Side-chain replacements in a minibinder against ferredoxin

The starting design was an 89-residue minibinder that laid two of its helices against a largely helical face of a ferredoxin from Alphaproteobacteria. Every structure and binding outcome described here was computed, and none comes from an experiment.

Target sequence: MQHISPDMKSCIEACLACYSECLSTATGHCLQLGGKHVEPAHFKLMMACVEICRTSAHFMLIGTEHHKHTCRECAEICRQCAADCERIGDMESCVEACRRCAESCEQMAA

Starting binder sequence: GESDEEALRRALARAGRYARALEKYFRERAEERPDGRLTDEDFADLEYMLDVMNRVIIEQNRLHLAAPGPQAQVRAVFDRARRAVRALN

The predicted pose of the binder on its target:
Amino acid sequence: MQHISPDMKSCIEACLACYSECLSTATGHCLQLGGKHVEPAHFKLMMACVEICRTSAHFMLIGTEHHKHTCRECAEICRQCAADCERIGDMESCVEACRRCAESCEQMAA
Amino acid sequence: GESDEEALRRALARAGRYARALEKYFRERAEERPDGRLTDEDFADLEYMLDVMNRVIIEQNRLHLAAPGPQAQVRAVFDRARRAVRALN
């Protein structure tokens, strides 16, 4: 971590938090509520968010030059995921985590 | 800590809850379809969701470290749900 900038460290933390929040919400909270919370499109978007956040954090941690590409995609997916979670409702912590991650990843990709 | 038997019991209970939620969702989805039948896309969604849930339960309860029987029991819960949903058509 000594060679990771403060901005990159913050982005890694945002990605890991978003990864954790989306995975736990989709496989727990959403299943208990049912209905729109288990729509396949919503579930798949949550899983896409999980995967891109995990991958982006991984790439930043190992120092690959490819992190800017994954962060760009991560920002887009997290933005869509936040909007979808807000539309469905009852997922405020997931919305916040996705928005924070999208903003940080957008900056990291620039 | 938690014994292997307790971990399996907890995993099977969680698998049951997930399976029932999916069965309910797809039953309701079939009722919403114009012809009362699930589409190939519905079944692809079912397969994806079952696969993800099975992997989550296996990993979170470390069943991949146990004898082969526990993993097979969790898979059987989801196999029964798959059959129940496919039988809606």

From the binder's first helix, Tyr18 made a hydrogen bond to the backbone of target Thr27 and leaned on Leu31, while Tyr25 lay across target Val38, Glu39 and Pro40. On the second helix, Asp45 sat against target Pro40 and formed a salt bridge with Lys44. Binder Tyr48, Met49 and Val52 gathered around target Phe43, with the tyrosine also reaching the target's Lys44 and Met47, and the methionine its Pro40. Further along, binder Met53 met target Leu31, and binder Val56 met target Thr27. Each variant was made from, and compared with, the best design so far, called the baseline.

Replacing binder tyrosine 25 with valine was predicted to be tolerated, with no real change in rank, so the starting design remained the baseline. The short side chain only grazed target Gly35, Val38, Glu39 and Pro40. Binder Tyr18 also lost its hydrogen bond, and Tyr48 its contact with target Met47. However, binder Phe26 and Arg29 now reached target Pro40, and Val56 reached target Leu31, which may have made up the difference.

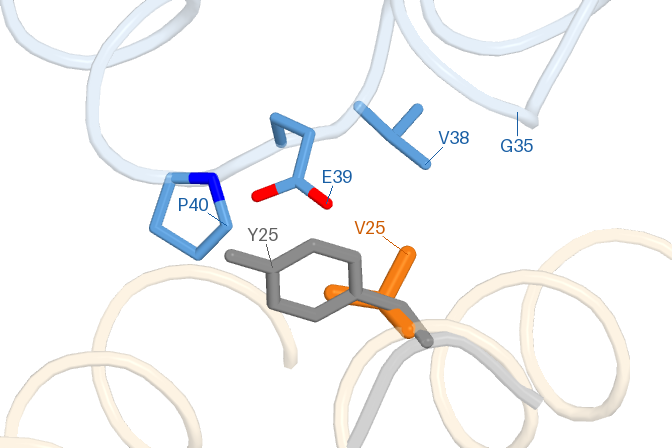
Tyrosine 25 to valine, with the old binder laid onto the new pose, the old side chain in gray, the new one in orange, and target Gly35, Val38, Glu39 and Pro40 in blue. Each close-up shows one of several predicted models, with close polar atoms joined by dashes; a bond that most other predictions lack is treated as absent in the text.

Changing methionine 49 to arginine in the binder's second helix was predicted to impair binding severely. The methionine had rested against target Pro40 and Phe43, whereas the arginine variant could not be placed reliably. A charged group is costly to bury against two nonpolar rings, which is a likely explanation.

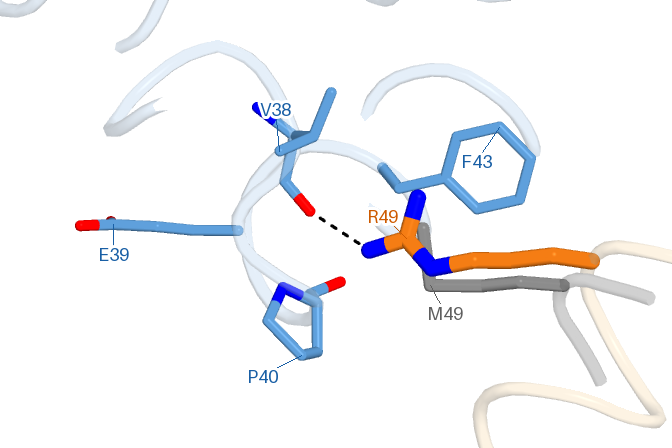
Methionine 49 to arginine, beside target Val38, Glu39, Pro40 and Phe43.

The variant that took binder aspartate 45 to glycine ranked worse. The salt bridge to target Lys44 disappeared, and little remained of the contact with Pro40. Glycine also tends to destabilize helices, so the cost need not have come from the lost charge alone.

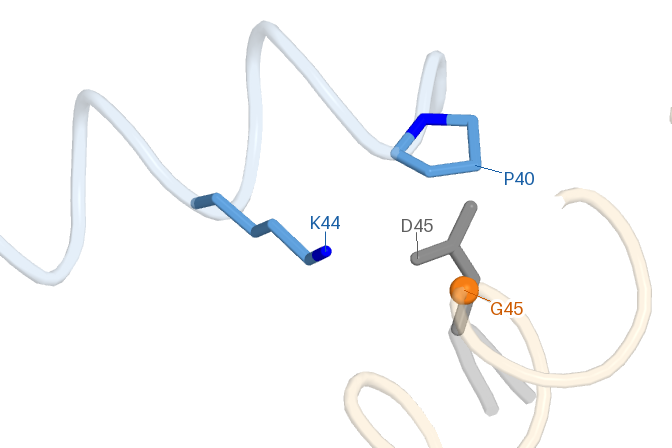
Aspartate 45 to glycine, with target Pro40 and Lys44.

Shortening binder methionine 49 to alanine was predicted to be very damaging, and left no dependable model of the complex. Alanine brings no charge, but its methyl group can hardly fill the space that methionine occupied against target Pro40 and Phe43. Taken with the arginine result, this suggested that the position needed both bulk and nonpolar character.

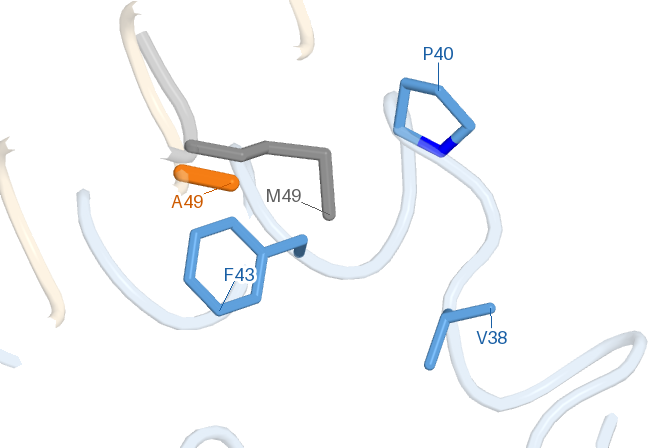
Methionine 49 to alanine, near target Val38, Pro40 and Phe43.

With tyrosine 48 changed to tryptophan, the binder was predicted to bind far worse. The tyrosine had fitted against target Phe43, Lys44 and Met47, and no convincing arrangement emerged for the tryptophan. Being aromatic was evidently not enough, perhaps because the broader indole did not fit the same space.

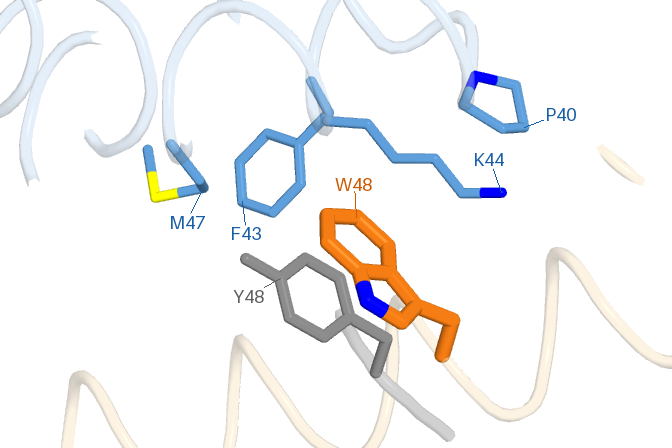
Tyrosine 48 to tryptophan, with target Pro40, Phe43, Lys44 and Met47.

On the binder's first helix, tyrosine 25 to lysine ranked far worse than the baseline. Although target Glu39 offered an opposite charge nearby, the binder's placement became uncertain. A flexible, charged chain was probably a poor substitute for a ring covering target Val38 and Pro40, where even the small, nonpolar valine had been tolerated.

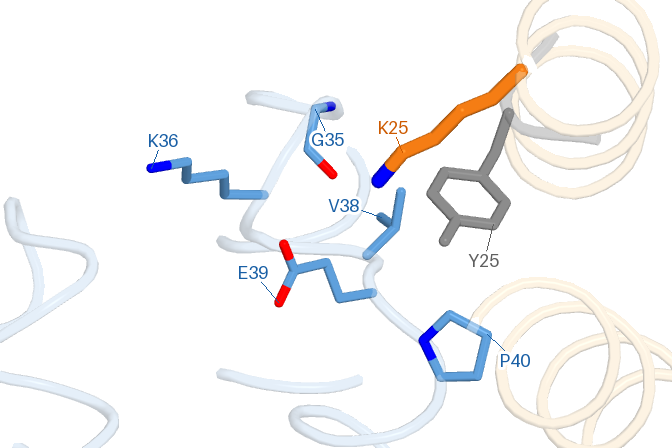
Tyrosine 25 to lysine, with the variant laid onto the earlier design's pose beside target Gly35, Lys36, Val38, Glu39 and Pro40.

At the same position, tyrosine 25 to leucine was predicted to impair binding. Leucine stayed against target Val38 and Pro40 but gave up Glu39. Elsewhere, binder Arg14 gained a hydrogen bond to the target's Thr27 backbone, binder Arg29 reached target Pro40, and binder Val52 took over from Tyr48 against target Met47. These contacts did not explain why leucine fared worse when valine had not.

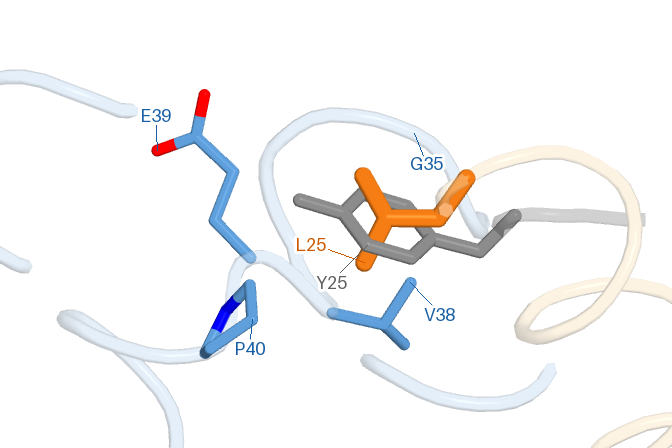
Tyrosine 25 to leucine, alongside target Gly35, Val38, Glu39 and Pro40.

Enlarging binder valine 52 to leucine gave a variant that was predicted to bind worse. Leucine still touched target Phe43, but binder Tyr48 no longer did. Binder Tyr25 also lost target Val38 and Tyr18 lost its hydrogen bond, although binder Val56 gained target Leu31. The longer side chain may have nudged the rest of the interface out of register.

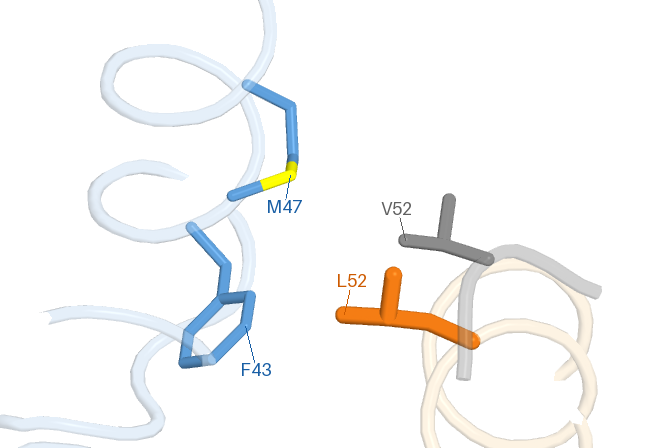
Valine 52 to leucine, with target Phe43 and Met47.

One turn along the binder helix, methionine 53 to arginine was predicted to be highly damaging. The methionine had lain against target Leu31, and with arginine there was no trustworthy pose to inspect. As at position 49, the likely trouble was a charge directed at a hydrophobic surface.

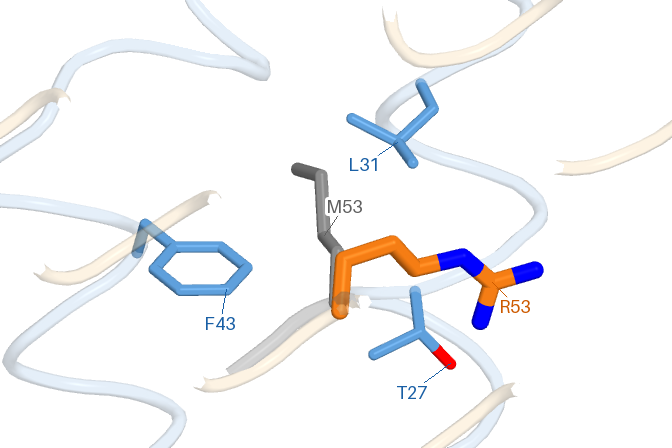
Methionine 53 to arginine, with the variant laid onto the earlier design's pose near target Thr27, Leu31 and Phe43.

Changing binder methionine 53 to phenylalanine left the ranking about the same, and the replacement was not kept. The ring held on to target Leu31 and extended to Thr27 and Phe43. There seemed to be room for a large nonpolar group here, but touching more of the target brought no predicted benefit by itself.

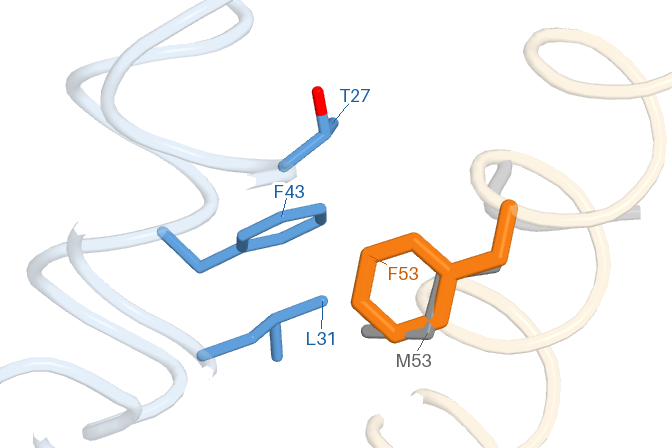
Methionine 53 to phenylalanine, among target Thr27, Leu31 and Phe43.

The replacement of binder tyrosine 25 with tryptophan was predicted to be neutral, leaving the baseline as it was. The indole covered target Glu39 and Pro40 but let go of Val38. Binder Tyr18 traded its hydrogen bond for a contact with target Gln32, and binder Tyr48 slipped off target Met47. A different flat ring apparently served about as well as tyrosine on this patch.

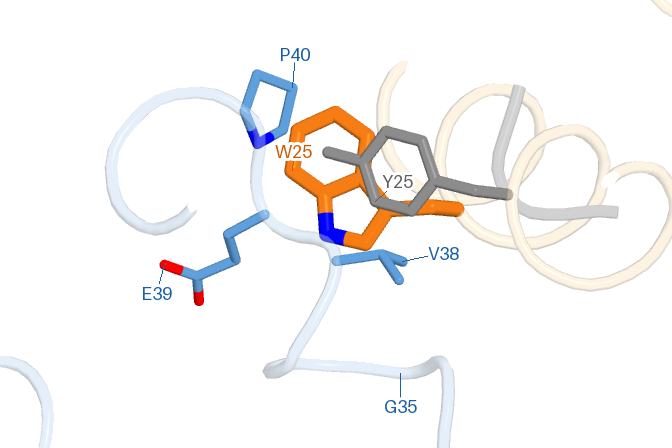
Tyrosine 25 to tryptophan, next to target Gly35, Val38, Glu39 and Pro40.

Cutting binder tyrosine 48 to alanine was predicted to impair binding greatly. It removed the ring that had contacted target Phe43, Lys44 and Met47, and the complex could no longer be modelled with confidence. Since both a smaller and a larger residue had fared badly, the fit of the tyrosine appeared quite specific.

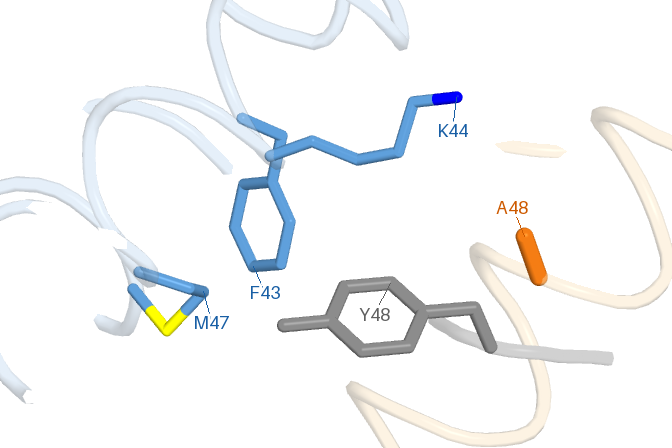
Tyrosine 48 to alanine, with target Phe43, Lys44 and Met47.

Changing binder methionine 53 to leucine was predicted to improve binding, and this variant became the baseline. Leucine kept target Leu31 and added Thr27 and Phe43. Binder Ala21 also came against target Leu31, while the contact with target Met47 passed from binder Tyr48 to Val52. Phenylalanine had reached the same target residues without benefit, so the advantage probably lay in how leucine's compact, branched shape settled among them.

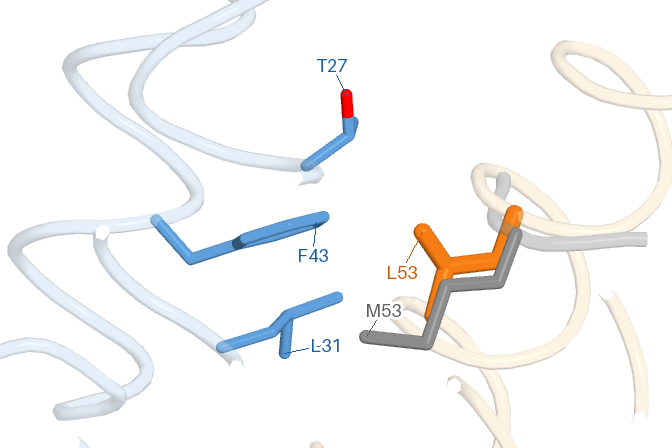
Methionine 53 to leucine, among target Thr27, Leu31 and Phe43.

In the binder now carrying Leu53, valine 52 to threonine ranked better and was carried forward. Threonine touched target Phe43 and Met47 just as valine had, and binder Val56 came back into contact with target Thr27. Unlike leucine, threonine preserves valine's size and branching, which may be why it fitted. The contacts showed no specific role for its hydroxyl group.

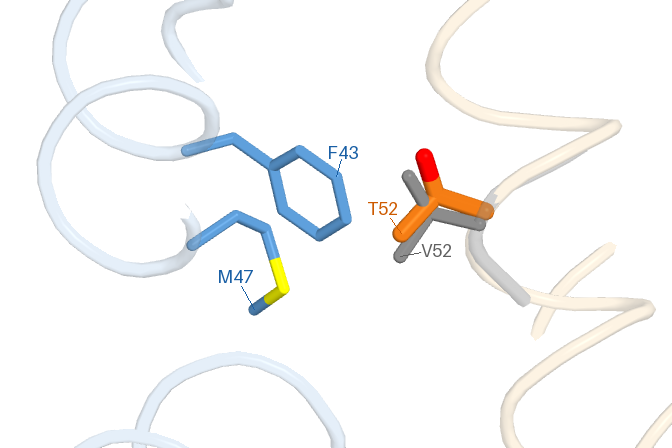
Valine 52 to threonine, with target Phe43 and Met47.

With Thr52 and Leu53 in place, binder tyrosine 18 to glutamine was predicted to be strongly advantageous, and it joined the baseline. By this stage the tyrosine had been resting on target Thr27 and Leu31 without its original hydrogen bond. Glutamine restored a bond to the Thr27 backbone and stayed against Leu31. Binder Arg14 also gained a hydrogen bond to target Thr27, while binder Val56 lost its contact there. The slimmer, more flexible amide probably reached the backbone with better geometry, and may have left room for the arginine.

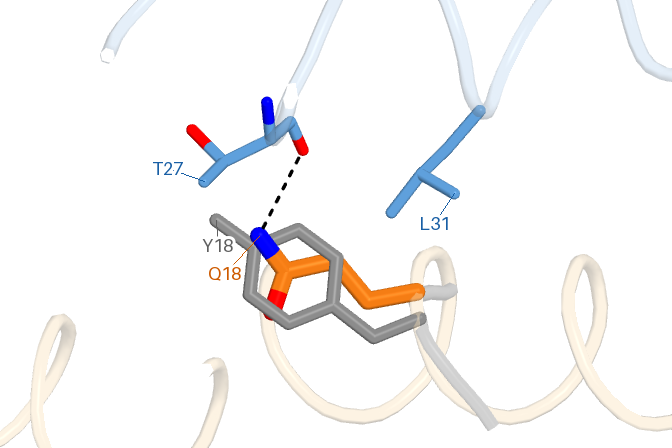
Tyrosine 18 to glutamine, beside target Thr27 and Leu31.

On that baseline, binder tyrosine 48 to glutamine ranked far worse. Tyrosine had been lying against target Phe43 and Lys44, whereas glutamine found no consistent partner and the binder adopted a different pose. This supported the idea that the ring helped to fix the second helix on the target.

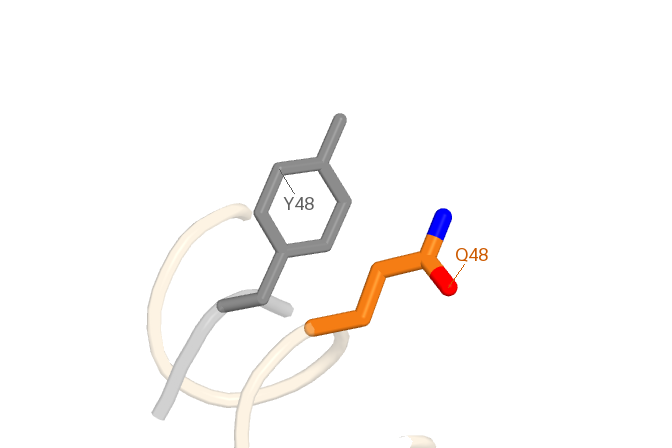
Tyrosine 48 to glutamine, with the old binder laid onto the new pose and no target residue near enough to be drawn.

When leucine 22 in the first helix was changed to phenylalanine, the binder was predicted to bind worse, so the leucine stayed. It had only brushed target Leu31 and Val38, while the ring pressed against both and reached Phe43. The added contacts did not account for the result, though crowding at an already filled interface is one possibility.

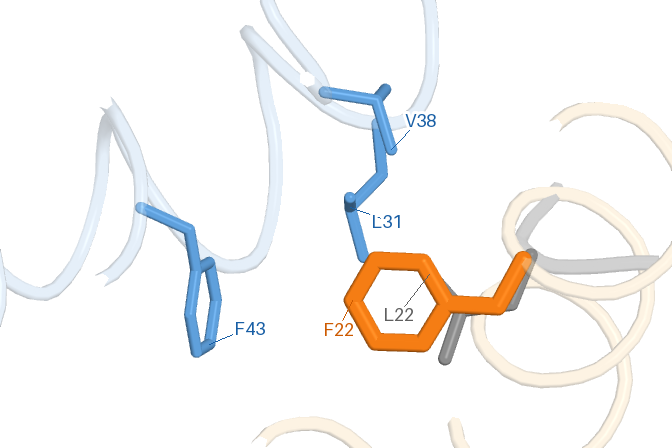
Leucine 22 to phenylalanine, with target Leu31, Val38 and Phe43.

The best design overall combined methionine 53 to leucine, valine 52 to threonine and tyrosine 18 to glutamine. It ranked far better than the start, and its interface was predicted with confidence.

Final binder sequence: GESDEEALRRALARAGRQARALEKYFRERAEERPDGRLTDEDFADLEYMLDTLNRVIIEQNRLHLAAPGPQAQVRAVFDRARRAVRALN

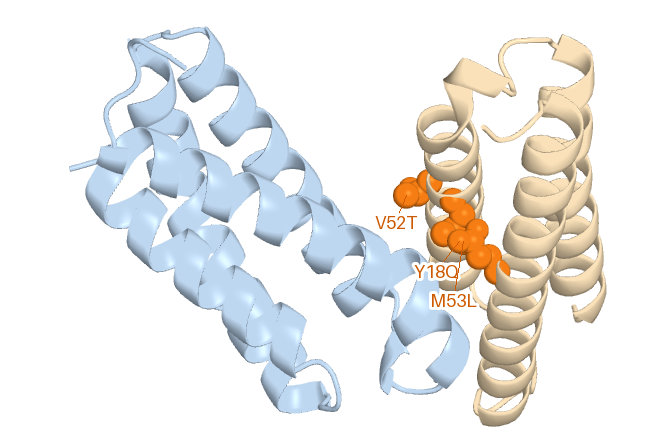
The whole final complex, with the target in pale blue, the binder in pale orange, and the side chains that differ from the start, Gln18, Thr52 and Leu53, as orange spheres.

Against this target, the predictions favored a close nonpolar fit over Leu31, Pro40 and Phe43. On the binder, Tyr48 and Met49 appeared to carry that core, since every replacement tried at either was very damaging. Beside them, position 53 did best with leucine and position 52 with the small, branched threonine. Position 25 was more permissive, with valine or tryptophan about equal to tyrosine, though leucine ranked worse.

Around the core, the predictions favored polar partners: binder Gln18, accompanied by Arg14, hydrogen bonding to target Thr27, and binder Asp45 pairing with target Lys44. The final model also placed binder Ala21 against target Leu31, binder Val56 against target Leu23, and binder Glu59 in a salt bridge with target Arg54, though no variant tested these positions. The binder changes to avoid were a positive charge at 25, 49 or 53, loss of the side chain at 45, 48 or 49, and extra bulk at 22, 48 or 52, even where the larger residue touched more of the target.